The target is the sulfurtransferase TusA from Hyphomicrobiales.

Target sequence: MSSHRLDLSGLKCPLPVLRTRKALKSMQPGDSIEVVCTDPLAAIDLPHLIGETGDRIEVVKRDMGGIIFLIEKLG

Starting nanobody, numbered sequentially rather than by an antibody scheme: QWQLVESGGGLVQAGGSLRLSCTASGFTISPDLMGWYRQTAGNEREWVAFILDTGSTEYADSVKGRFTISRDNAKNTVYLQMNSLKPEDTAVYYCAAGAADLDELSWGQGTPVTVSS

Folding the sequences together gives this model.
């Protein structure tokens, strides 16, 4: 079980989704990743698109400067 | 990088429909993502929609319910069905393609769309 971090600050749609999908492919079930975004569209895109793969995603911090997700690979 | 060729733009009356298409070629792997952007003079390109190789889609709020993106993975072709067009949709529409391992999108030449009142 591993914990990872991916800083996507400054990246705009659709790059955060692509980079997060790439990171998840190299992870094992039970691993987690903290994903840092500044694009407000990520609050819509990541929960929707990552949730479709069956992995767990939650917002752990949101403010005017950005949003941090915690994603747990389940499958 | 992919070469992207768009088609389907033109002049249409408000309330009308157009269907854009774009084919990616010149690279042996299929794009992870294809999408559409649009640009008016003096402004930055605005994201419109994207579709993943899995079929998952996202839309900009300004086009939700009116535009539908789809793709044919066998042909590396993406489509944008634009219904209920408004004069505000007037722009040059650009096809884009990307993959997780790439730092930038590949872009088409653009196809102009004009919606008259």
């Amino acid at each position: 079980m591993s914990s990872h971090r991916l800083d996507l600050s400054g990246l705009k749609c659709p790059l955060p989704v692509l980079r997060t999908r790439k990171a998840l492919k190299s992870m094992q079930p039970g691993d987690s990743i903290e994903v840092v975004c500044t694009d407000p569209l990520a609050a819509i895109d990541l929960p929707h698109l990552i949730g479709e793969t069956g992995d767990r995603i939650e917002v752990v911090k949101r403010d005017m400067g950005g949003i941090i997700f915690l994603i747990e690979k389940l499958g | 990088q992919w070469q992207l060729v768009e088609s389907g733009g033109g002049l249409v009356q408000a309330g009308g429909s157009l269907r854009l298409s774009c084919t990616a070629s010149g690279f042996t792997i299929s794009p992870d993502l294809m999408g559409w952007y649009r640009q008016t003079a003096g402004n930055e390109r605005e994201w419109v929609a994207f579709i993943l190789d899995t079929g998952s889609t996202e839309y900009a709020d300004s086009v939700k319910g009116r535009f539908t993106i789809s793709r044919d993975n066998a042909k590396n072709t993406v489509y944008l069905q634009m219904n209920s067009l408004k004069p505000e949709d007037t722009a040059v529409y650009y096809c884009a393609a990307g993959a997780a391992d790439l730092d930038e999108l590949s872009w088409g030449q653009g196809t102009p769309v004009t919606v008259s009142s």

Every structure and change in binding described here is computed, not measured.

## Step 1: Phe50Glu and Glu58Tyr

In the binder's CDR2, Phe50Glu trades a ring for an acid and Glu58Tyr does the reverse. The starting design has no reliable placement on TusA, so its contacts are unknown. The variant scores below the start, which remains the working design.

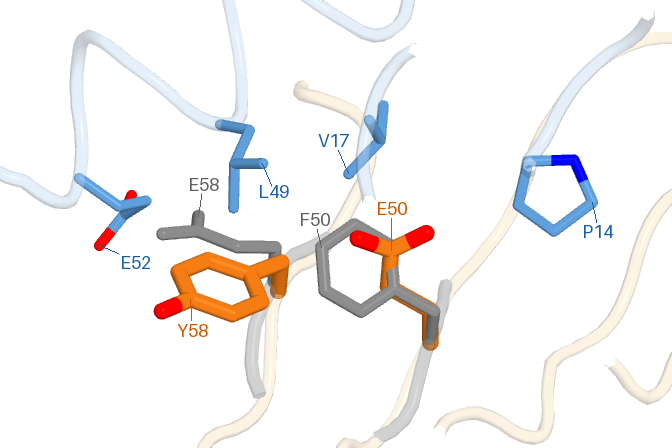
Phe50Glu and Glu58Tyr, with the old binder overlaid on the new pose, old side chains gray, new ones orange, and target Pro14, Val17, Leu49 and Glu52 blue. Throughout, dashed lines are the polar contacts of just the one model drawn; only those that persist from model to model count as bonds in the text.

## Step 2: Leu52Lys and Ser56Arg

Leu52Lys and Ser56Arg add two positive charges to CDR2. The pair is predicted to bind worse and is dropped. The pose stays too uncertain to say why.

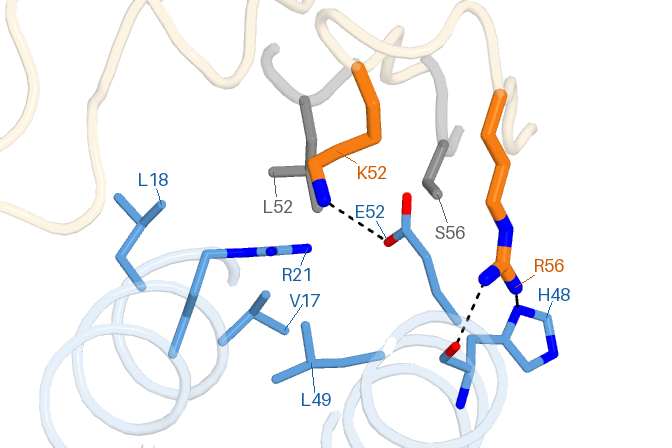
Leu52Lys and Ser56Arg near target Val17, Arg21, Leu49 and Glu52.

## Step 3: Asp103Gly and Leu105Arg

In CDR3, Asp103Gly removes an acid and Leu105Arg makes a hydrophobic position basic. This scores below the start. A more positive loop may be unfavorable, though there is no dependable structure to check.

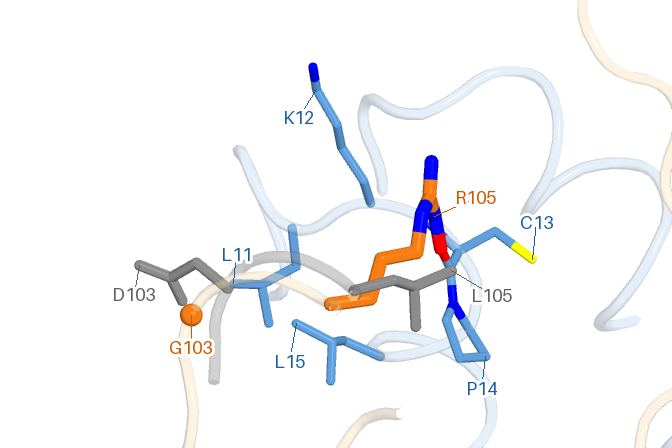
Asp103Gly and Leu105Arg near target Leu11 to Leu15, with the old binder overlaid on the new pose.

## Step 4: Ser56Lys and Asp103Tyr

Ser56Lys puts a long basic side chain in CDR2, while Asp103Tyr swaps a CDR3 acid for a ring. Predicted binding is worse, again without a credible pose.

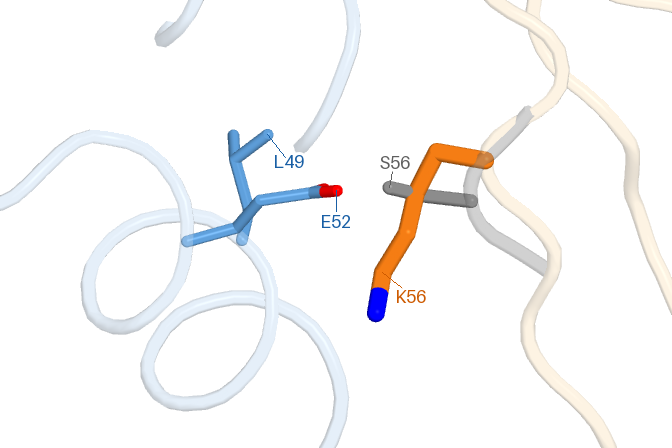
Ser56Lys beside target Leu49 and Glu52.

## Step 5: Glu58His

Glu58His replaces an acid with a mostly neutral imidazole. It scores about level with the start and is not kept. The placement remains unsettled, but the acid appears dispensable.

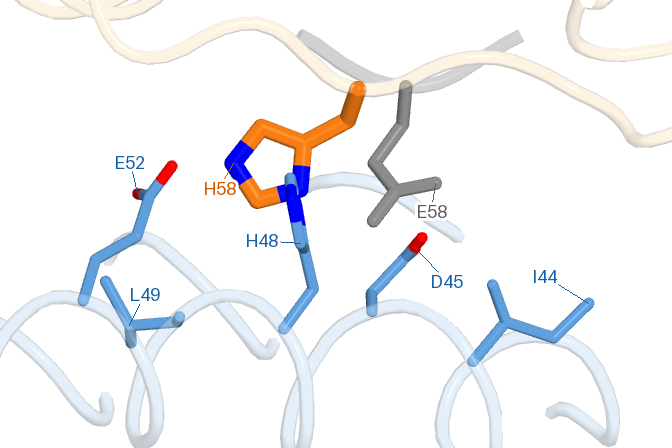
Glu58His near target Ile44, Asp45 and His48.

## Step 6: Leu52Tyr and Asp103Trp

Leu52Tyr and Asp103Trp bring large aromatics into CDR2 and CDR3. The result scores below the start, with no trustworthy contacts to explain it.

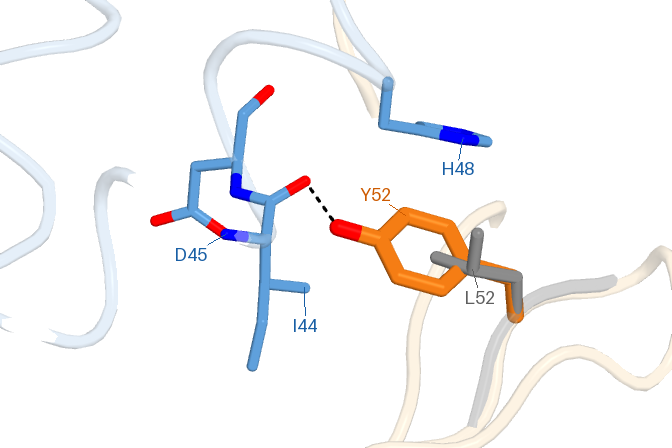
Leu52Tyr near target Ile44, Asp45 and His48, with the old binder overlaid on the new pose.

## Step 7: Phe50Trp

Phe50Trp enlarges a CDR2 ring whose partners are so far undefined. The variant is predicted to bind better and becomes the working design.

The pose can now be read. Binder Trp50 lies against target Pro14, in a loop, and Val17 and Asp45, in helices, and hydrogen bonds to Asp45. Indole probably suits this site because it combines a broad nonpolar face with an NH donor that phenylalanine lacks.

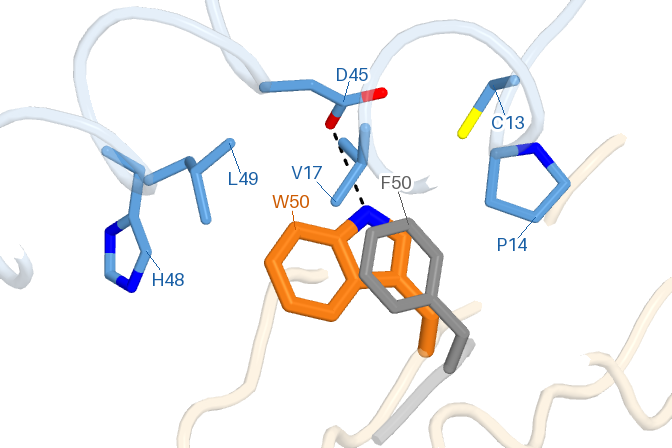
Phe50Trp among target Pro14, Val17, Asp45 and His48.

## Step 8: Leu52Trp and Ala99Val

Leu52Trp enlarges a residue that grazes target Arg21 and Leu49, and Ala99Val one that just reaches target Leu18. Together they score below the working design. The pose becomes uncertain, so light contact may not mean spare room.

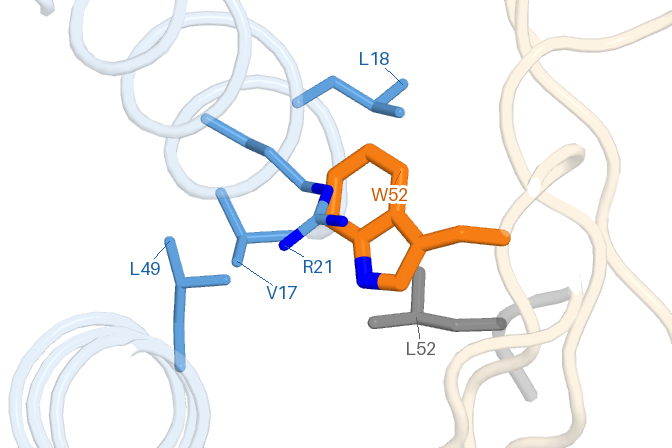
Leu52Trp near target Val17, Leu18, Arg21 and Leu49.

## Step 9: Trp50Phe and Leu52Phe

Trp50Phe removes the indole bonded to target Asp45, and Leu52Phe adds a ring where leucine brushes target Arg21 and Leu49. Predicted binding worsens. No reliable pose emerges; losing the indole is a likely contributor, though the two effects are not separated.

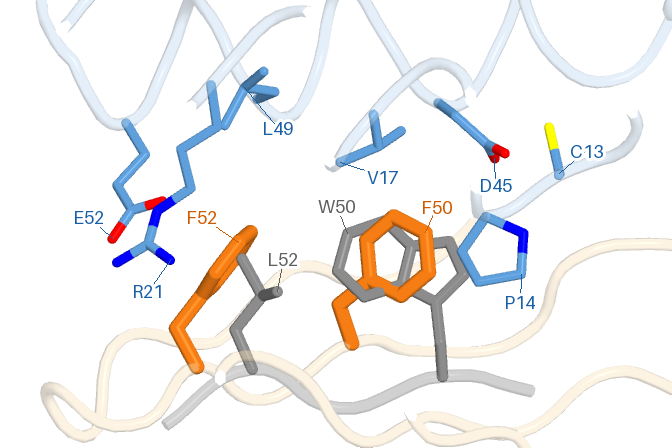
Trp50Phe and Leu52Phe near target Pro14, Val17, Arg21 and Asp45.

## Step 10: Trp50Glu

Trp50Glu puts an acid in place of the ring covering target Pro14, Val17 and Asp45. It scores far below the working design, and its placement is doubtful. Presumably glutamate both gives up nonpolar packing and repels target Asp45.

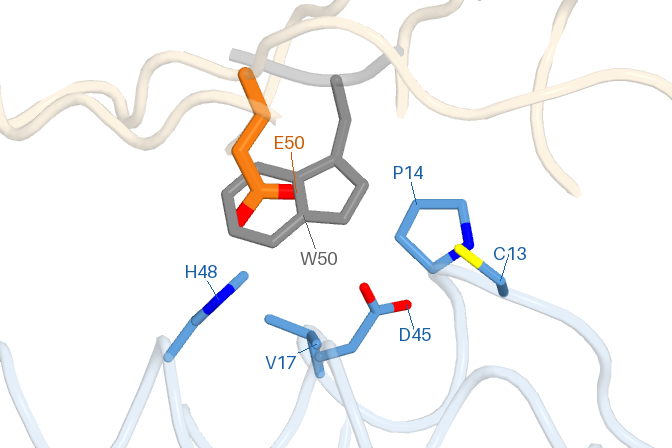
Trp50Glu among target Pro14, Val17 and Asp45.

## Step 11: Trp50Phe and Leu52Trp

Trp50Phe and Leu52Trp effectively move the indole from target Pro14, Val17 and Asp45 to a position skimming target Arg21 and Leu49. The variant is predicted to bind worse and has no clear pose. Tryptophan's benefit seems specific to binder position 50.

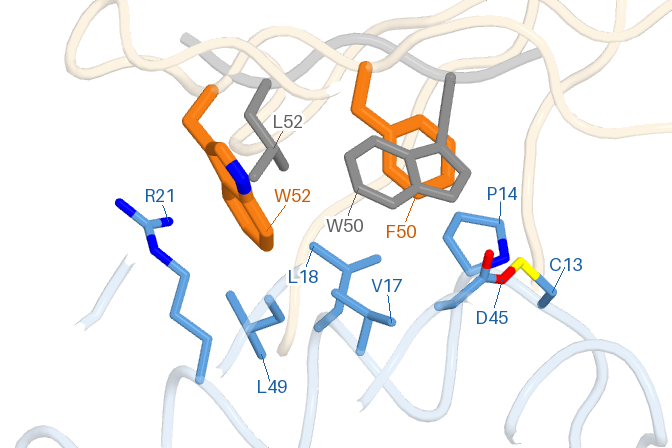
Trp50Phe and Leu52Trp near target Pro14, Val17, Arg21 and Asp45.

## Step 12: Leu33Phe and Asp53Thr

Leu33Phe enlarges a CDR1 residue resting on target Pro14 and Leu18, and Asp53Thr removes a CDR2 acid paired with target Arg21. The combination scores below the working design. Crowding or the missing charge could be responsible, but the model is too uncertain to tell.

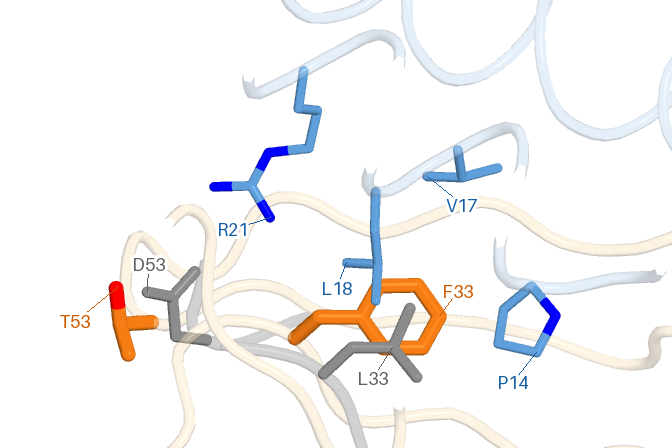
Leu33Phe and Asp53Thr near target Pro14, Leu18 and Arg21.

## Step 13: Asp53Leu

Asp53Leu changes only the residue salt-bridged to target Arg21. Binding is predicted to be worse, and the new contacts cannot be assigned. Leucine has roughly aspartate's shape, which suggests that the carboxylate is what matters.

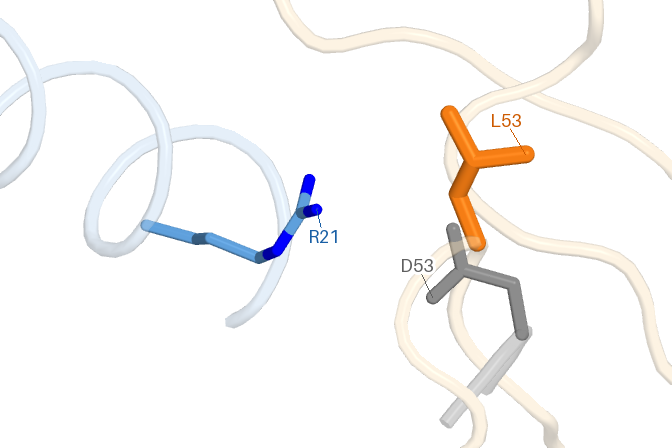
Asp53Leu beside target Arg21.

## Step 14: Leu33Ser and Leu52Ser

Leu33Ser shortens the side chain on target Pro14 and Leu18, and Leu52Ser the one lightly touching target Arg21 and Leu49. This scores far below the working design, with no secure pose. Small polar residues probably leave the target's nonpolar surface poorly covered, although neither substitution is tested alone.

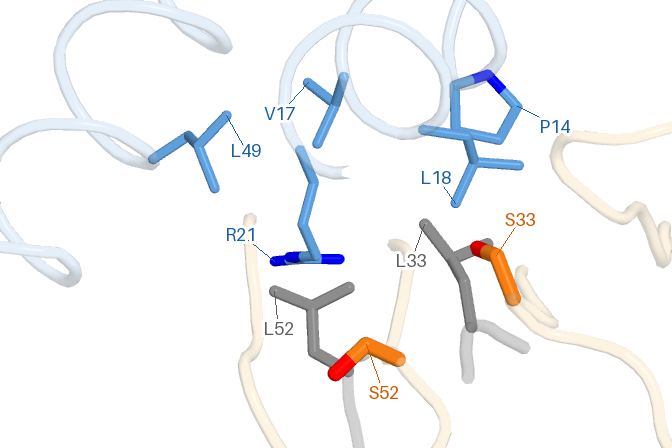
Leu33Ser and Leu52Ser near target Pro14, Val17, Leu18 and Leu49.

## Step 15: Thr57Arg and Glu58Arg

Thr57Arg changes a CDR2 residue with a backbone hydrogen bond to target His48. Glu58Arg reverses the charge of its neighbor, which lies against target Ile44 and His48 and hydrogen bonds to the latter. The variant scores far above the working design, and both substitutions are carried forward.

Binder Arg58 still covers Ile44 and His48, and now also meets target Asp45 in a salt bridge. Binder Arg57 keeps the backbone bond, while Trp50 gains contact with target His48. Replacing an acid near Asp45 with a complementary charge is the likeliest explanation, and fits the lack of gain from histidine in step 5, but a contribution from Arg57 cannot be excluded.

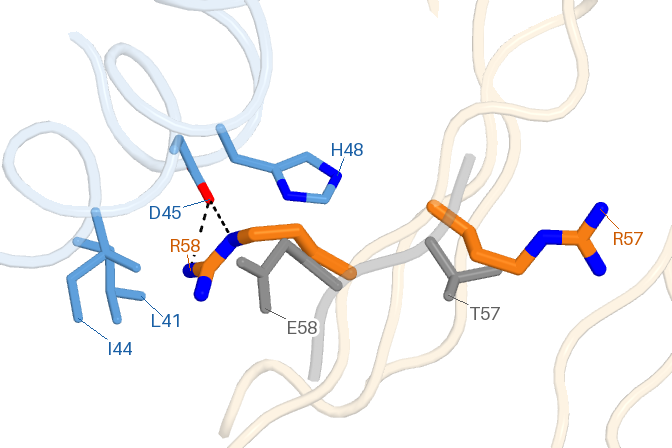
Thr57Arg and Glu58Arg near target Leu41, Ile44, Asp45 and His48.

## Step 16: Ala99Phe and Ala100Glu

In CDR3, Ala99Phe replaces a residue in glancing contact with target Leu18, and Ala100Glu one resting on target Lys22. Predicted binding improves, and both join the working design.

Binder Glu100 lies along target Lys22 and Lys25 and forms salt bridges with Arg21 and Lys25. Binder Asp32 also gains a bridge to Arg21, whereas Phe99 still only grazes target Leu18. Charge pairing with this basic helix plausibly explains the gain, though the substitutions are only tested together.

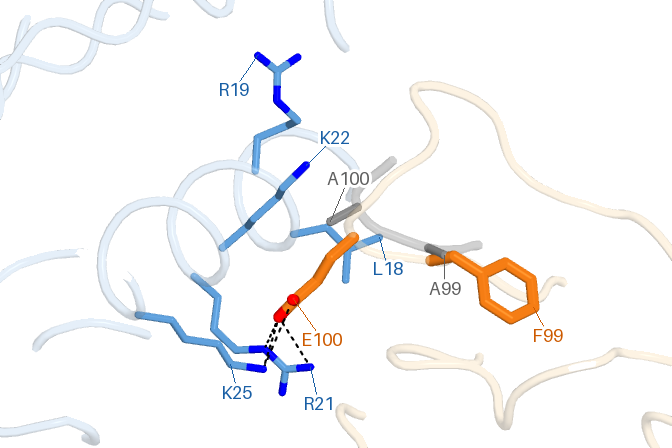
Ala99Phe and Ala100Glu near target Leu18, Arg21, Lys22 and Lys25.

## Step 17: Asp53Ser

Asp53Ser exchanges one of the acids bridging to target Arg21 for a hydroxyl. The variant is predicted to bind far worse. Serine still hydrogen bonds to Arg21, but binder Asp32 loses its bridge and binder Leu52 its packing against that arginine. Asp53 may therefore hold Arg21 in position for its other partners.

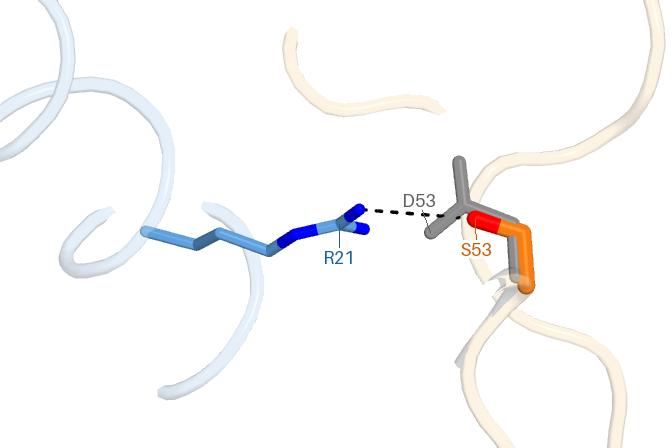
Asp53Ser beside target Arg21.

## Step 18: Trp50Phe and Asp103Leu

Trp50Phe shrinks the ring spanning target Pro14, Val17, Asp45 and His48, and Asp103Leu removes the acid bridged to target Arg19. The pair scores far below the working design.

Binder Phe50 meets target Cys13, Pro14 and Val17 but no longer Asp45 or His48, and binder Leu103 only skims target Leu15 and Arg19. The binder also loses the Arg57 backbone bond and the packing of Leu52 and Arg58 against target Arg21 and Asp45, respectively. A loosened CDR2 and the missing salt bridge may both contribute.

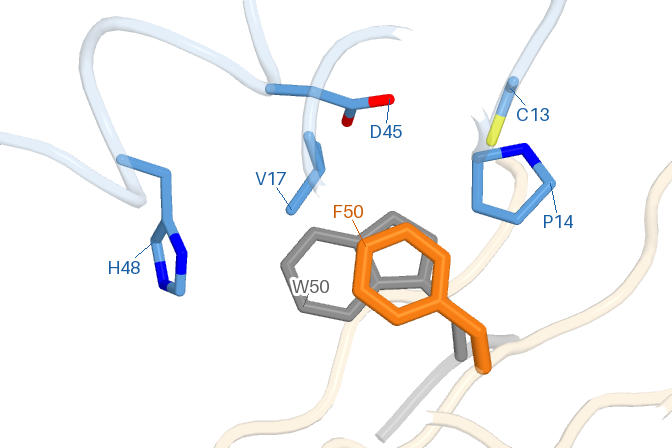
Trp50Phe among target Cys13, Pro14, Val17, Asp45 and His48.

## Step 19: Glu100Phe

Glu100Phe puts a ring in place of the acid paired with target Arg21 and Lys25. It scores below the working design and is dropped.

Binder Phe100 lies against target Leu18, Arg21, Lys22 and Lys25, with a backbone hydrogen bond to Lys22, and binder Tyr37 gains contact with target Pro14. However, the glutamate's bridges are gone, binder Asp32 trades its bridge to Arg21 for a backbone hydrogen bond, and binder Leu33 leaves target Leu18. Added packing apparently cannot make up for lost charge pairing here.

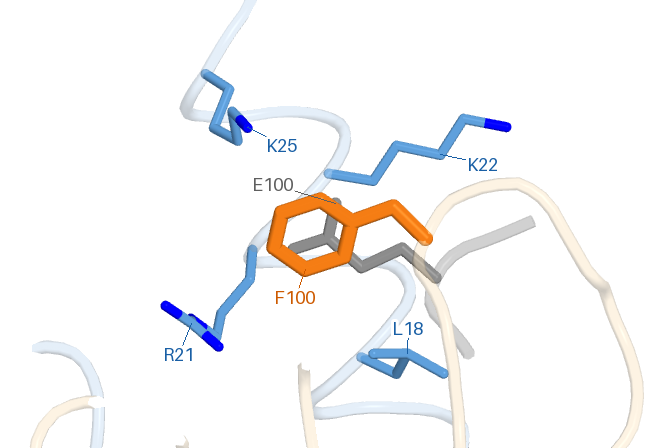
Glu100Phe near target Leu18, Arg21, Lys22 and Lys25.

## The resulting design and what TusA favors

The best design is that of step 16, carrying Phe50Trp, Thr57Arg, Glu58Arg, Ala99Phe and Ala100Glu. It scores far above the start, and its interface is modelled with moderate confidence.

Final sequence: QWQLVESGGGLVQAGGSLRLSCTASGFTISPDLMGWYRQTAGNEREWVAWILDTGSRRYADSVKGRFTISRDNAKNTVYLQMNSLKPEDTAVYYCAAGFEDLDELSWGQGTPVTVSS

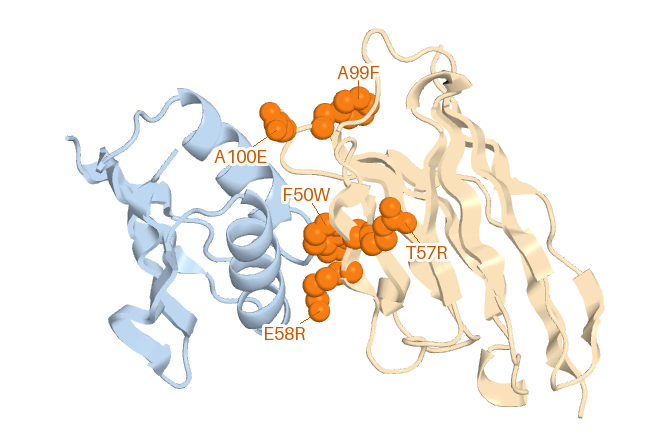
The final complex, with the target pale blue, the binder pale orange and side chains that differ from the start as orange spheres.

The predictions favor a hydrophobic center flanked by complementary charges. At the center, binder position 50 does best with tryptophan, which covers target Pro14 and Val17 while hydrogen bonding to Asp45. Binder Leu33 and Leu52 extend the packing toward target Leu18 and Arg21. Binder Tyr37, Trp47 and Leu105 engage the target stretch from Cys13 to Leu15, although the first two are never varied.

On one flank, the predictions favor arginine at binder position 58, facing target Asp45, alongside Arg57 and its backbone bond. On the other, they favor acids against the target's basic helix: binder Asp32, Asp53 and Glu100 around target Arg21, with Glu100 also reaching Lys25, and binder Asp101 and Asp103 paired with target Lys22 and Arg19, respectively.

Single substitutions argue most directly against phenylalanine or glutamate at binder position 50 and against removing the acids at 53 and 100. Paired substitutions suggest, less firmly, avoiding bulkier or polar replacements for binder Leu33 and Leu52, and any loss of the acid at 103.